# Tuning a minibinder against a Cupriavidus DUF930 protein

The surface this binder covers runs across helices, strands and loops, mixing arginines with aromatic rings and scattered acidic side chains. It belongs to a DUF930 domain-containing protein from Cupriavidus. The structures and binding effects described here are all computed, with nothing measured.

Target sequence: MARSNRLHRALLAALVATAAYPAAAQDSSPLTDSQRQALDRAIGTLRTPADRNVASQWSDARKVAEVMCRPLALQELKRTDAKVDRVFLGDDTPQSLSLKGNTVLEGNGQARGRSGWRNFTFTCLLDAQTARATAFEATFEGRK

Starting minibinder, 80 residues: MRIQFTLSNKRGEDVTAEDLHALFAAARGDADEFVELLRARFPAFEVEFEDTQPSMIIITPPDDPDDGVDVRVFPPASAQ

This is the structural model for those sequences.
């Protein structure tokens, strides 16, 4: 009996997928196997066991921010300010990043560009099947 | 005080999380001393320090300014 080719994973099922993966605790992450593997691979490229251990202790939201969203953020922010050369997503608080199911990361950040460091809030869209970030949008003018 | 840093995927003997944590511990949470230790440990890298909130430390190799490790230093959550 082949179960292949169900073709689609419902995006809204990301929230329902938390229920579908009976990890009913509100703290469990509904990341797909593809996303989990992409994060694990990125952490696995760190050269020392100590570095891998530090990164592996990060929340899923922070792992997604660093591995998937930050590279796209730098690229997209350079489109509006070519002087952008540094980007941080989130801060040292858990409230600074919010992973909504497995398709959206929201939070605050900072970018250094022509006028120095500027604060922003952002939305980063994720493709749960490819485990990539597909869009990054920022709103500057300080924190919310 | 706590540090947050970005990942570097560059192969080689770049700045590691282990280096950052060890030097930060040796600096006893003093950001100016941390920067001095970073410069001494990584003399081939440029280390920029901006004393903002949080403090920003940018560690870049001289031949690839888009590479390197960015570090933020936060005050202790309960103390500050």
């Amino acid at each position: 009996m082949a179960r292949s080719n169900r073709l689609h994973r419902a995006l809204l099922a990301a929230l329902v997928a938390t229920a579908a993966y009976p990890a009913a605790a509100q703290d469990s992450s509904p990341l797909t196997d593809s996303q989990r593997q992409a994060l694990d691979r990125a952490i696995g490229t760190l050269r020392t066991p100590a570095d891998r251990n530090v990164a592996s202790q990060w929340s899923d939201a922070r792992k997604v921010a660093e591995v998937m969203c930050r590279p796209l953020a730098l690229q997209e922010l350079k489109r509006t300010d070519a002087k952008v050369d540094r980007v941080f997503l989130g801060d040292d608080t858990p409230q600074s990043l919010s992973l909504k199911g497995n398709t959206v990361l929201e939070g605050n950040g900072q970018a250094r560009g022509r006028s120095g460091w500027r604060n922003f809030t952002f939305t980063c869209l994720l493709d749960a099947q490819t485990a990539r970030a597909t869009a990054f949008e920022a709103t500057f003018e300080g924190r919310k | 005080m706590r540090i947050q840093f970005t990942l570097s995927n560059k192969r080689g003997e770049d700045v590691t999380a282990e280096d950052l944590h060890a030097l930060f511990a040796a600096a006893r949470g003093d950001a100016d001393e941390f920067v001095e230790l970073l410069r001494a440990r990584f003399p081939a890298f440029e280390v920029e320090f901006e004393d903002t909130q949080p403090s920003m430390i940018i560690i870049t190799p001289p031949d690839d300014p888009d590479d390197g490790v960015d570090v933020r230093v936060f005050p202790p959550a309960s103390a500050q």

Each variant makes one replacement in the incumbent, the best design so far, and is judged against it.

## E13V

The binder's Glu13 sits in a loop and just grazes target Arg47. Replacing it with valine yields a binder predicted to be equivalent to the incumbent, so glutamate stays. Val13 finds no steady partner. Elsewhere, binder Asn9 gains a hydrogen bond to target Arg70 and binder Asp66 a salt bridge to target Lys78, with no net benefit.

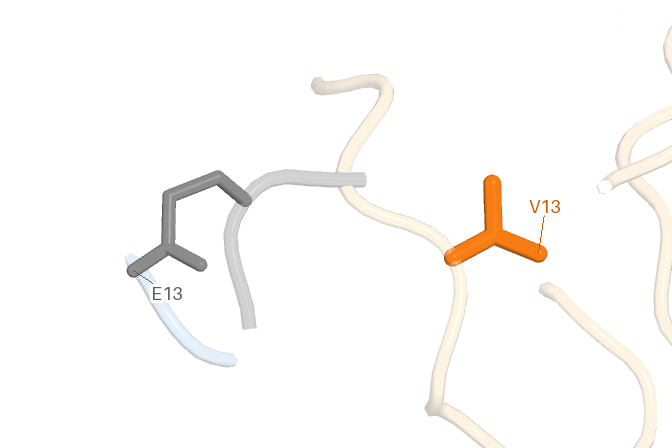
E13V, with the old binder laid onto the new pose: the old side chain is gray, the new one orange, and target residues, blue in these close-ups, are too distant to appear here. Each close-up shows one of several predicted models, with close polar atoms joined by dashes; some don't hold up in repeat predictions, and the text doesn't count them.

## R2N

Arg2, on the binder's first strand, rests against target Asp92 and hydrogen-bonds to its backbone. R2N has essentially no effect on predicted binding and is set aside. The shorter asparagine makes no lasting target contact, which suggests that this link contributes little.

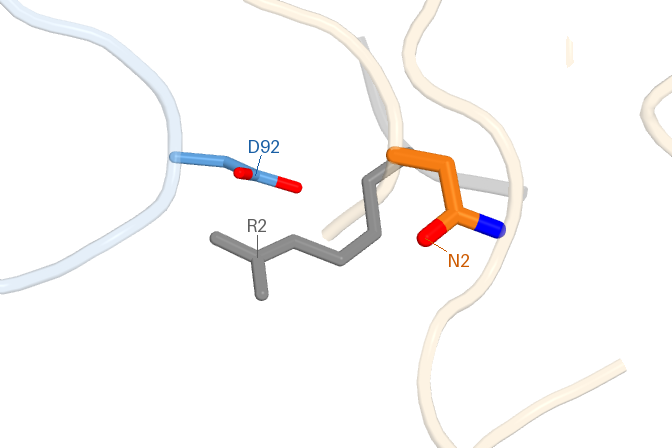
R2N beside target Asp92.

## D70W

Asp70, on the binder's fourth strand, forms salt bridges with target Arg70 and Arg86 and lies against Arg86 and Phe88. With tryptophan here, predicted binding moves downward, and the incumbent stands. The variant cannot be placed reliably on the target, so its contacts are unknown. Losing the negative charge beside the arginines is a likely cause.

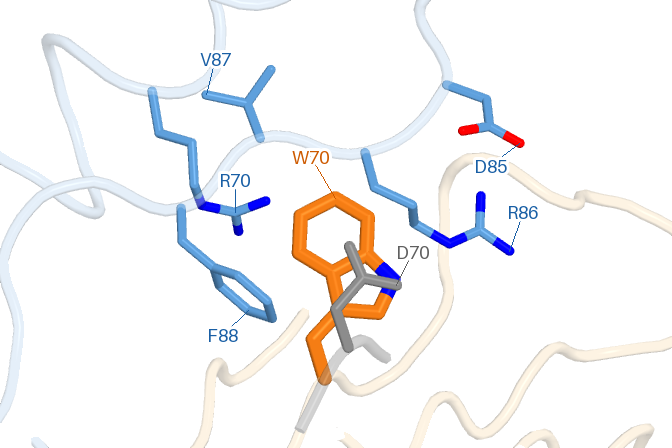
D70W among target Arg70, Asp85, Arg86, Val87 and Phe88.

## D14S

The binder's loop residue Asp14 only brushes target Arg47. With D14S in place, the modelled binder appears to match the incumbent, which is retained. Serine has no steady contact, and the faint one it gives up seems dispensable in this design.

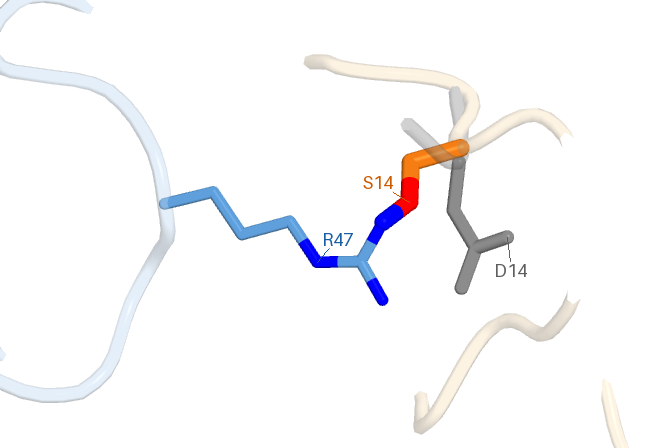
D14S near target Arg47.

## N9S

Asn9, also in a binder loop, makes glancing contact with target Thr45. Predicted binding after N9S is about unchanged, and asparagine stays. Serine skims Thr45 in the same way. Binder Asp66 picks up a salt bridge to target Lys78, and the backbone of binder Asp67 a hydrogen bond to target Arg86, without tipping the balance.

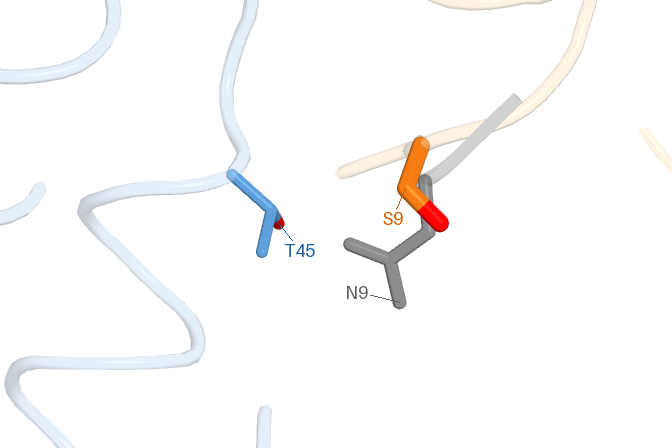
N9S next to target Thr45.

## I58Q

Ile58, on the binder's third strand, leans on target Arg86. Under I58Q, the interface is expected to become neither stronger nor weaker, so isoleucine remains. Glutamine keeps the Arg86 contact and hydrogen-bonds to target Arg112, while binder Glu13 settles against target Arg47. The new bond may just repay the cost of drawing a polar amide out of water.

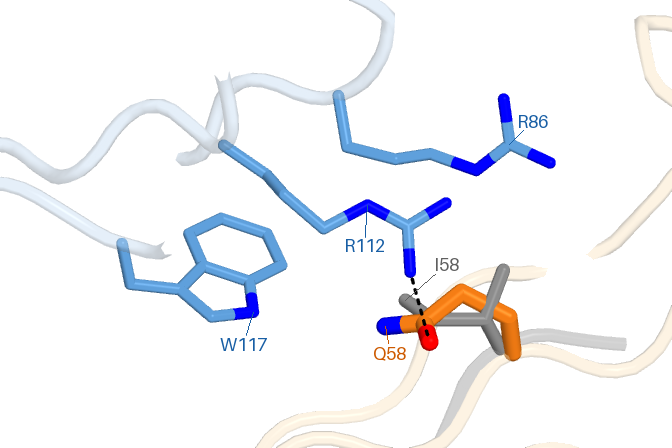
I58Q with target Arg86, Arg112 and Trp117.

## E18D

Glu18, in the binder's first helix, touches target Ala50, and its backbone hydrogen-bonds to target Asp51. Shortening it to aspartate yields a binder predicted to be tighter, and this becomes the incumbent.

Asp18 keeps only the Ala50 contact, so the benefit probably arises elsewhere. Binder Gln4 now hydrogen-bonds to the backbone of target Asp91, binder Leu7 meets target Asp51, and binder Glu13 forms a salt bridge with target Arg47. In exchange, binder Phe5 leaves target Trp58, and Leu7 loses its backbone bond to target Glu66. An acid shorter by one carbon may let this region seat differently.

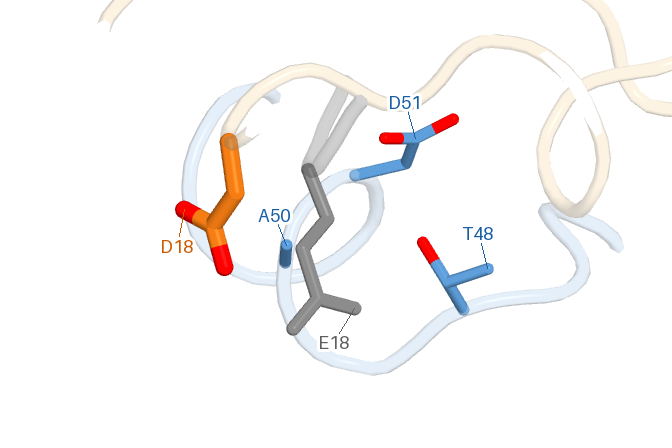
E18D with target Thr48, Ala50 and Asp51.

## R72N

From the binder's fourth strand, Arg72 lies on target Phe88 and hydrogen-bonds to target Gln110 and the backbone of Gly90. R72N greatly weakens predicted binding and is dropped. No dependable bound arrangement emerges. Asparagine is plausibly too short to cover the ring and also reach the polar groups beyond it.

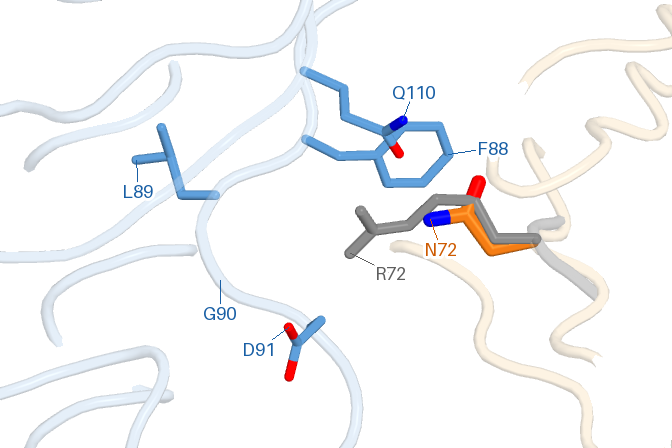
R72N, laid onto the earlier design's pose, with target Phe88, Leu89, Gly90, Asp91 and Gln110.

## D70T

In the current incumbent, binder Asp70 pairs with target Arg86 and touches Phe88. Threonine here sends predicted binding sharply downward, so aspartate stays.

Thr70 contacts target Phe88 and Trp117, but the salt bridge is gone and the binder shifts. The backbone of binder Leu7 gains hydrogen bonds to target Glu66 and Arg70, and binder Ile58 meets target Arg112. Meanwhile, binder Gln4, Leu7 and Ala17 come away from target Arg62, Asp51 and Val54, respectively. Extra aromatic contact apparently cannot stand in for the charge pair.

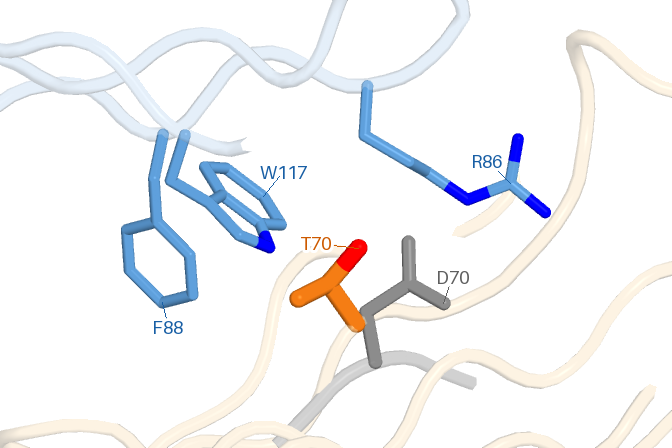
D70T with target Arg86, Phe88 and Trp117.

## T16S

Thr16, in the loop before the binder's first helix, sits against target Thr48. With serine in its place, the variant appears level with the incumbent in predicted binding and is not adopted. Ser16 only skims target Thr48 and Asp51, so threonine's extra methyl group seems to matter little.

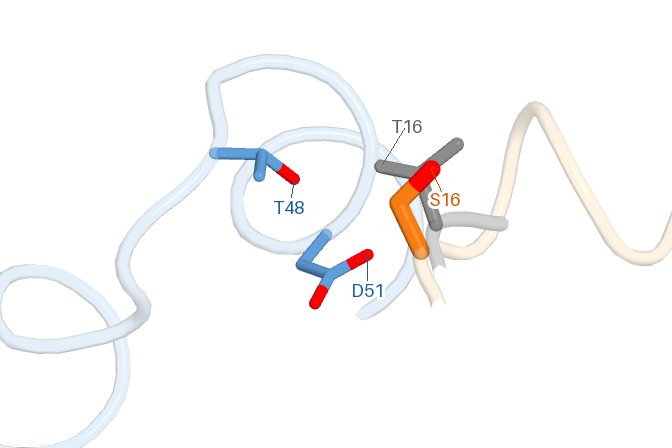
T16S near target Thr48 and Asp51.

## I58E

Here glutamate replaces binder Ile58, the strand residue resting on target Arg86. Computed binding after I58E is much reduced, and isoleucine is kept.

Glu58 forms a salt bridge with target Arg112 but no longer lies against Arg86. The similarly sized glutamine keeps that contact and is tolerated, which points to the charge. Binder Glu48 and Glu50 already pair with Arg112 in the starting design, so a third acid may crowd like charges together while being costly to pull out of water.

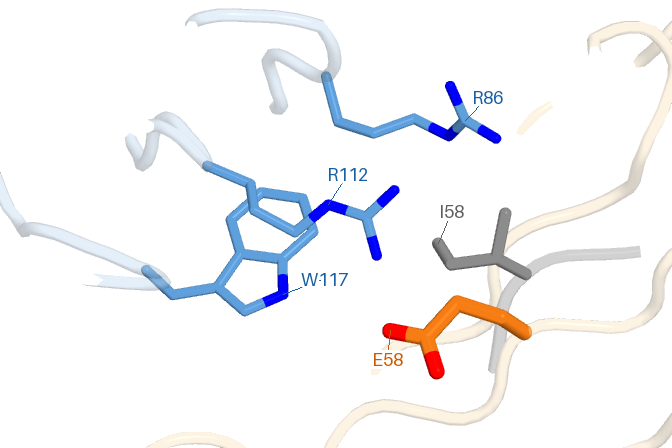
I58E with target Arg86, Arg112 and Trp117.

## D70N

This replacement puts an amide in place of the binder carboxylate that pairs with target Arg86 beside Phe88. Under D70N, the interface is predicted to become far weaker, and the incumbent holds. The variant has no trustworthy placement on the target, but the comparison is still instructive. Asparagine is nearly the same shape as aspartate, so charge is probably what it, threonine and tryptophan are all missing.

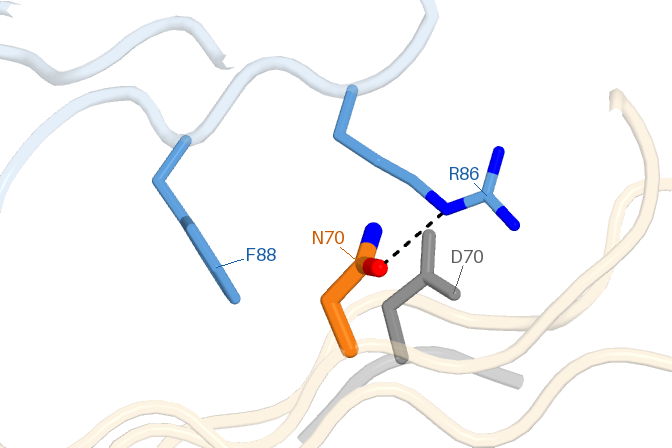
D70N with target Arg86 and Phe88.

## Q4R

Gln4, on the binder's first strand, touches target Arg62 and hydrogen-bonds to the backbone of target Asp91. Replacing it with arginine yields a binder predicted to be looser, so glutamine stays.

Arg4 keeps both contacts, also lies against Asp91 and adds a hydrogen bond to the backbone of target Leu89. Binder Glu13 gains one to the backbone of target Arg47. However, the new positive charge sits close to Arg62, and that repulsion probably outweighs the added bonds.

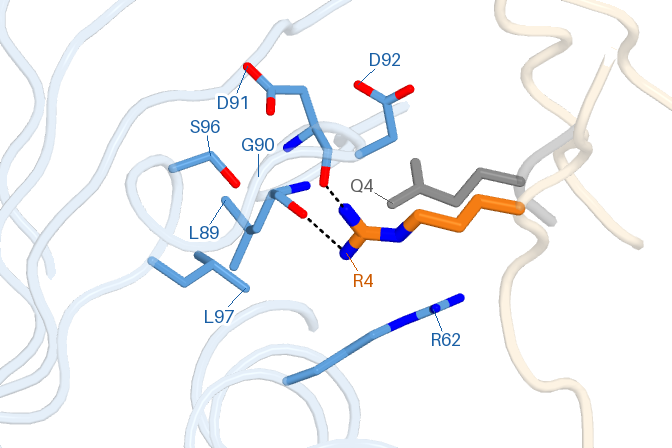
Q4R with nearby target residues, including Arg62, Leu89, Gly90, Asp91 and Asp92.

## M56K

Met56, on the binder's third strand, lies across the rings of target Phe88 and Trp117. M56K improves predicted binding and joins E18D in the incumbent.

Lys56 still covers both rings, and it also touches and hydrogen-bonds to target Gln110. Its hydrocarbon stem can plausibly do methionine's job while its amine serves a polar neighbour. There are trade-offs: binder Arg72 gives up its own bond to Gln110 and comes near the like charge of target Arg62, while binder Gln4 and Ala17 lose touch with target Arg62 and Val54, respectively.

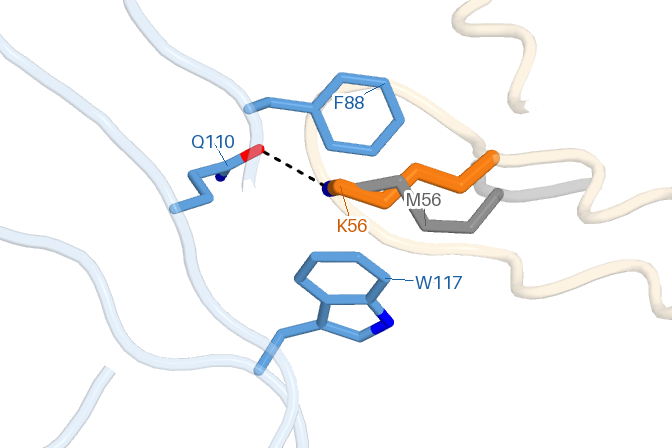
M56K with target Phe88, Gln110 and Trp117.

## Q53T

Gln53 lies in the loop between the binder's second and third strands, where its backbone hydrogen-bonds to target Gln110. With threonine here, predicted binding heads steeply downward, and the replacement is discarded.

Thr53 merely grazes Gln110, although binder Asp70 gains some contact with target Arg86. Because the lost bond comes from the backbone, the effect is probably indirect. Threonine branches close to the main chain and may favor a different loop shape.

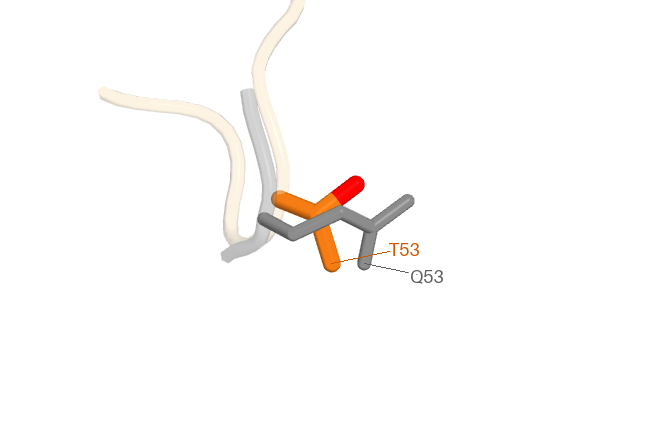
Q53T, with no target residue near enough to be drawn.

## D32A

Asp32 belongs to the binder's second helix and has no lasting contact with the target. With D32A in place, the modelled binder appears to match the incumbent, so aspartate remains. Alanine finds no partner either, and binder Ala17 regains its contact with target Val54. A neutral result fits a position outside the interface.

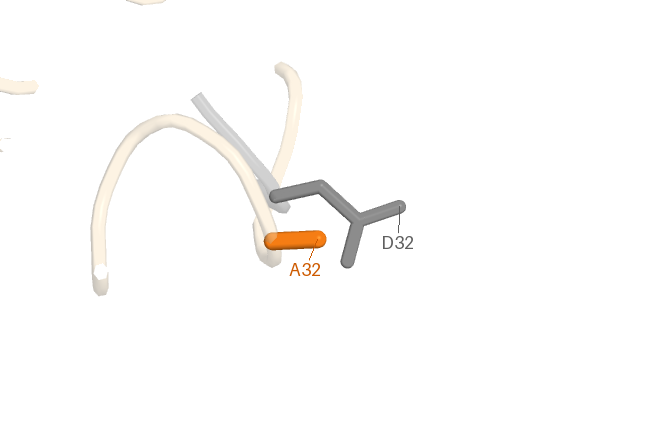
D32A, with no target residue within drawing range.

## P61D

Pro61, in the loop after the binder's third strand, also has no regular partner on the target. Predicted binding after P61D is improved, and the replacement is carried forward with E18D and M56K.

Asp61 makes no steady target contact itself. Elsewhere, binder Glu13 settles on target Leu46 as binder Leu7 leaves it, and Glu13 gains backbone-mediated hydrogen bonds with target Arg47. These distant changes do not clearly explain the gain. Removing proline may relax the loop, or the added negative charge may suit the target's basic residues at long range.

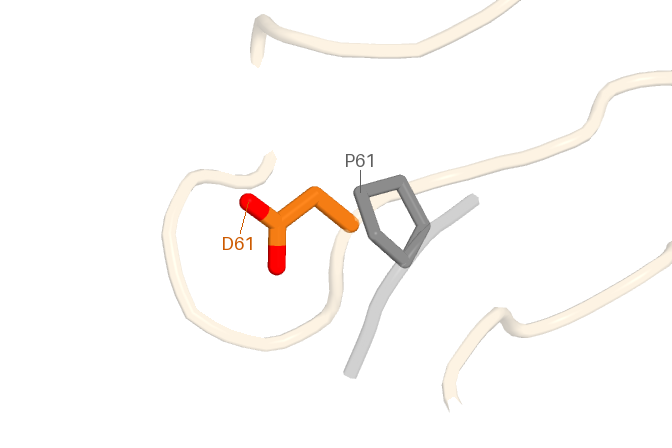
P61D, with no target residue close enough to show.

## E50L

Glu50, on the binder's second strand, forms a salt bridge with target Arg112 and both touches and hydrogen-bonds to target Trp117. Under E50L, the interface is expected to become weaker, so glutamate is retained.

Leu50 still rests on Trp117 but can make neither polar interaction, which is the likely cost. Binder Leu7 returns to target Leu46, while binder Gln4 loses its bond to target Asp91, and binder Thr6 and Asp66 part from target Phe88 and Leu74, respectively.

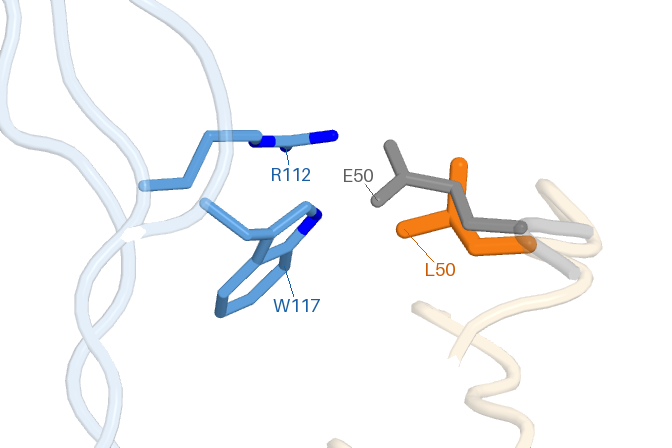
E50L beside target Arg112 and Trp117.

## I58H

In the present incumbent, binder Ile58 nestles against target Arg86, Phe88 and Trp117. Histidine here yields a binder predicted to be much looser, and isoleucine stays.

His58 touches Arg86 and Trp117 but misses Phe88, and the binder shifts. Binder Arg72 recovers its hydrogen bond to target Gln110, but binder Phe5, Leu7 and Glu13 pull away from target Val54, Trp58 and Leu46, respectively. A flat, rigid ring may fit poorly in a space to which flexible glutamine can adapt, though glutamine's result comes from an earlier incumbent.

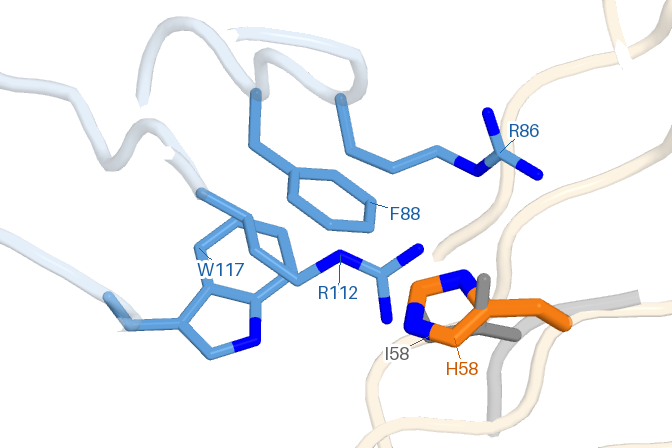
I58H among target Arg86, Phe88, Arg112 and Trp117.

## The final design: E18D, M56K and P61D

The best design overall carries these three replacements and is predicted to bind far better than the starting minibinder, with a confidently modelled interface.

Final sequence: MRIQFTLSNKRGEDVTADDLHALFAAARGDADEFVELLRARFPAFEVEFEDTQPSKIIITDPDDPDDGVDVRVFPPASAQ

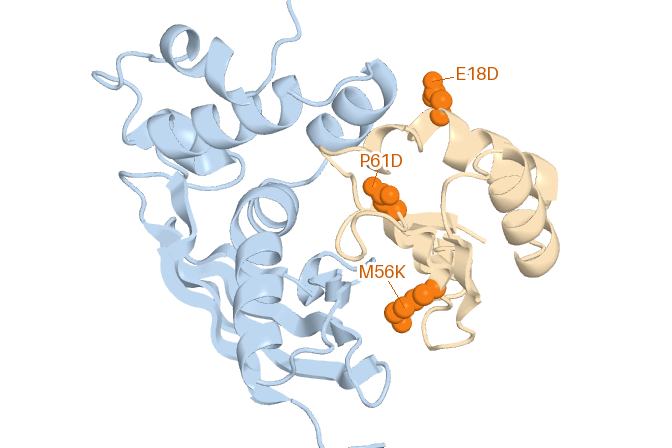
The whole final complex, with the target in pale blue, the binder in pale orange and the side chains changed by E18D, M56K and P61D as orange spheres.

## What this target wants from a binder

The predictions favor a binder that covers target Phe88 and Trp117 while satisfying the charged and polar groups around them. On the binder, that means an aspartate at position 70 to pair with target Arg86, and a glutamate at 50 for target Arg112 and Trp117. Long side chains with polar tips suit positions 56 and 72, where lysine and arginine lie on the aromatic surface and hydrogen-bond beyond it. Isoleucine fits position 58, with glutamine tolerated in the starting design, and Gln53 appears to keep its loop's backbone within reach of target Gln110.

Outside that core, the models prefer glutamine over arginine at binder position 4, and aspartate at 18 and 61, both probably acting indirectly. Binder positions 2, 9, 13, 14, 16 and 32 each accept the one replacement tried, without benefit.

The predictions argue against neutralizing binder Asp70 or Glu50, shortening Arg72, putting threonine at 53, placing an acid or a histidine ring at 58, or aiming an arginine from position 4 at target Arg62. On this surface, an added salt bridge or hydrogen bond can come with weaker predicted binding, so each is best weighed against the contacts it displaces and the charges already nearby.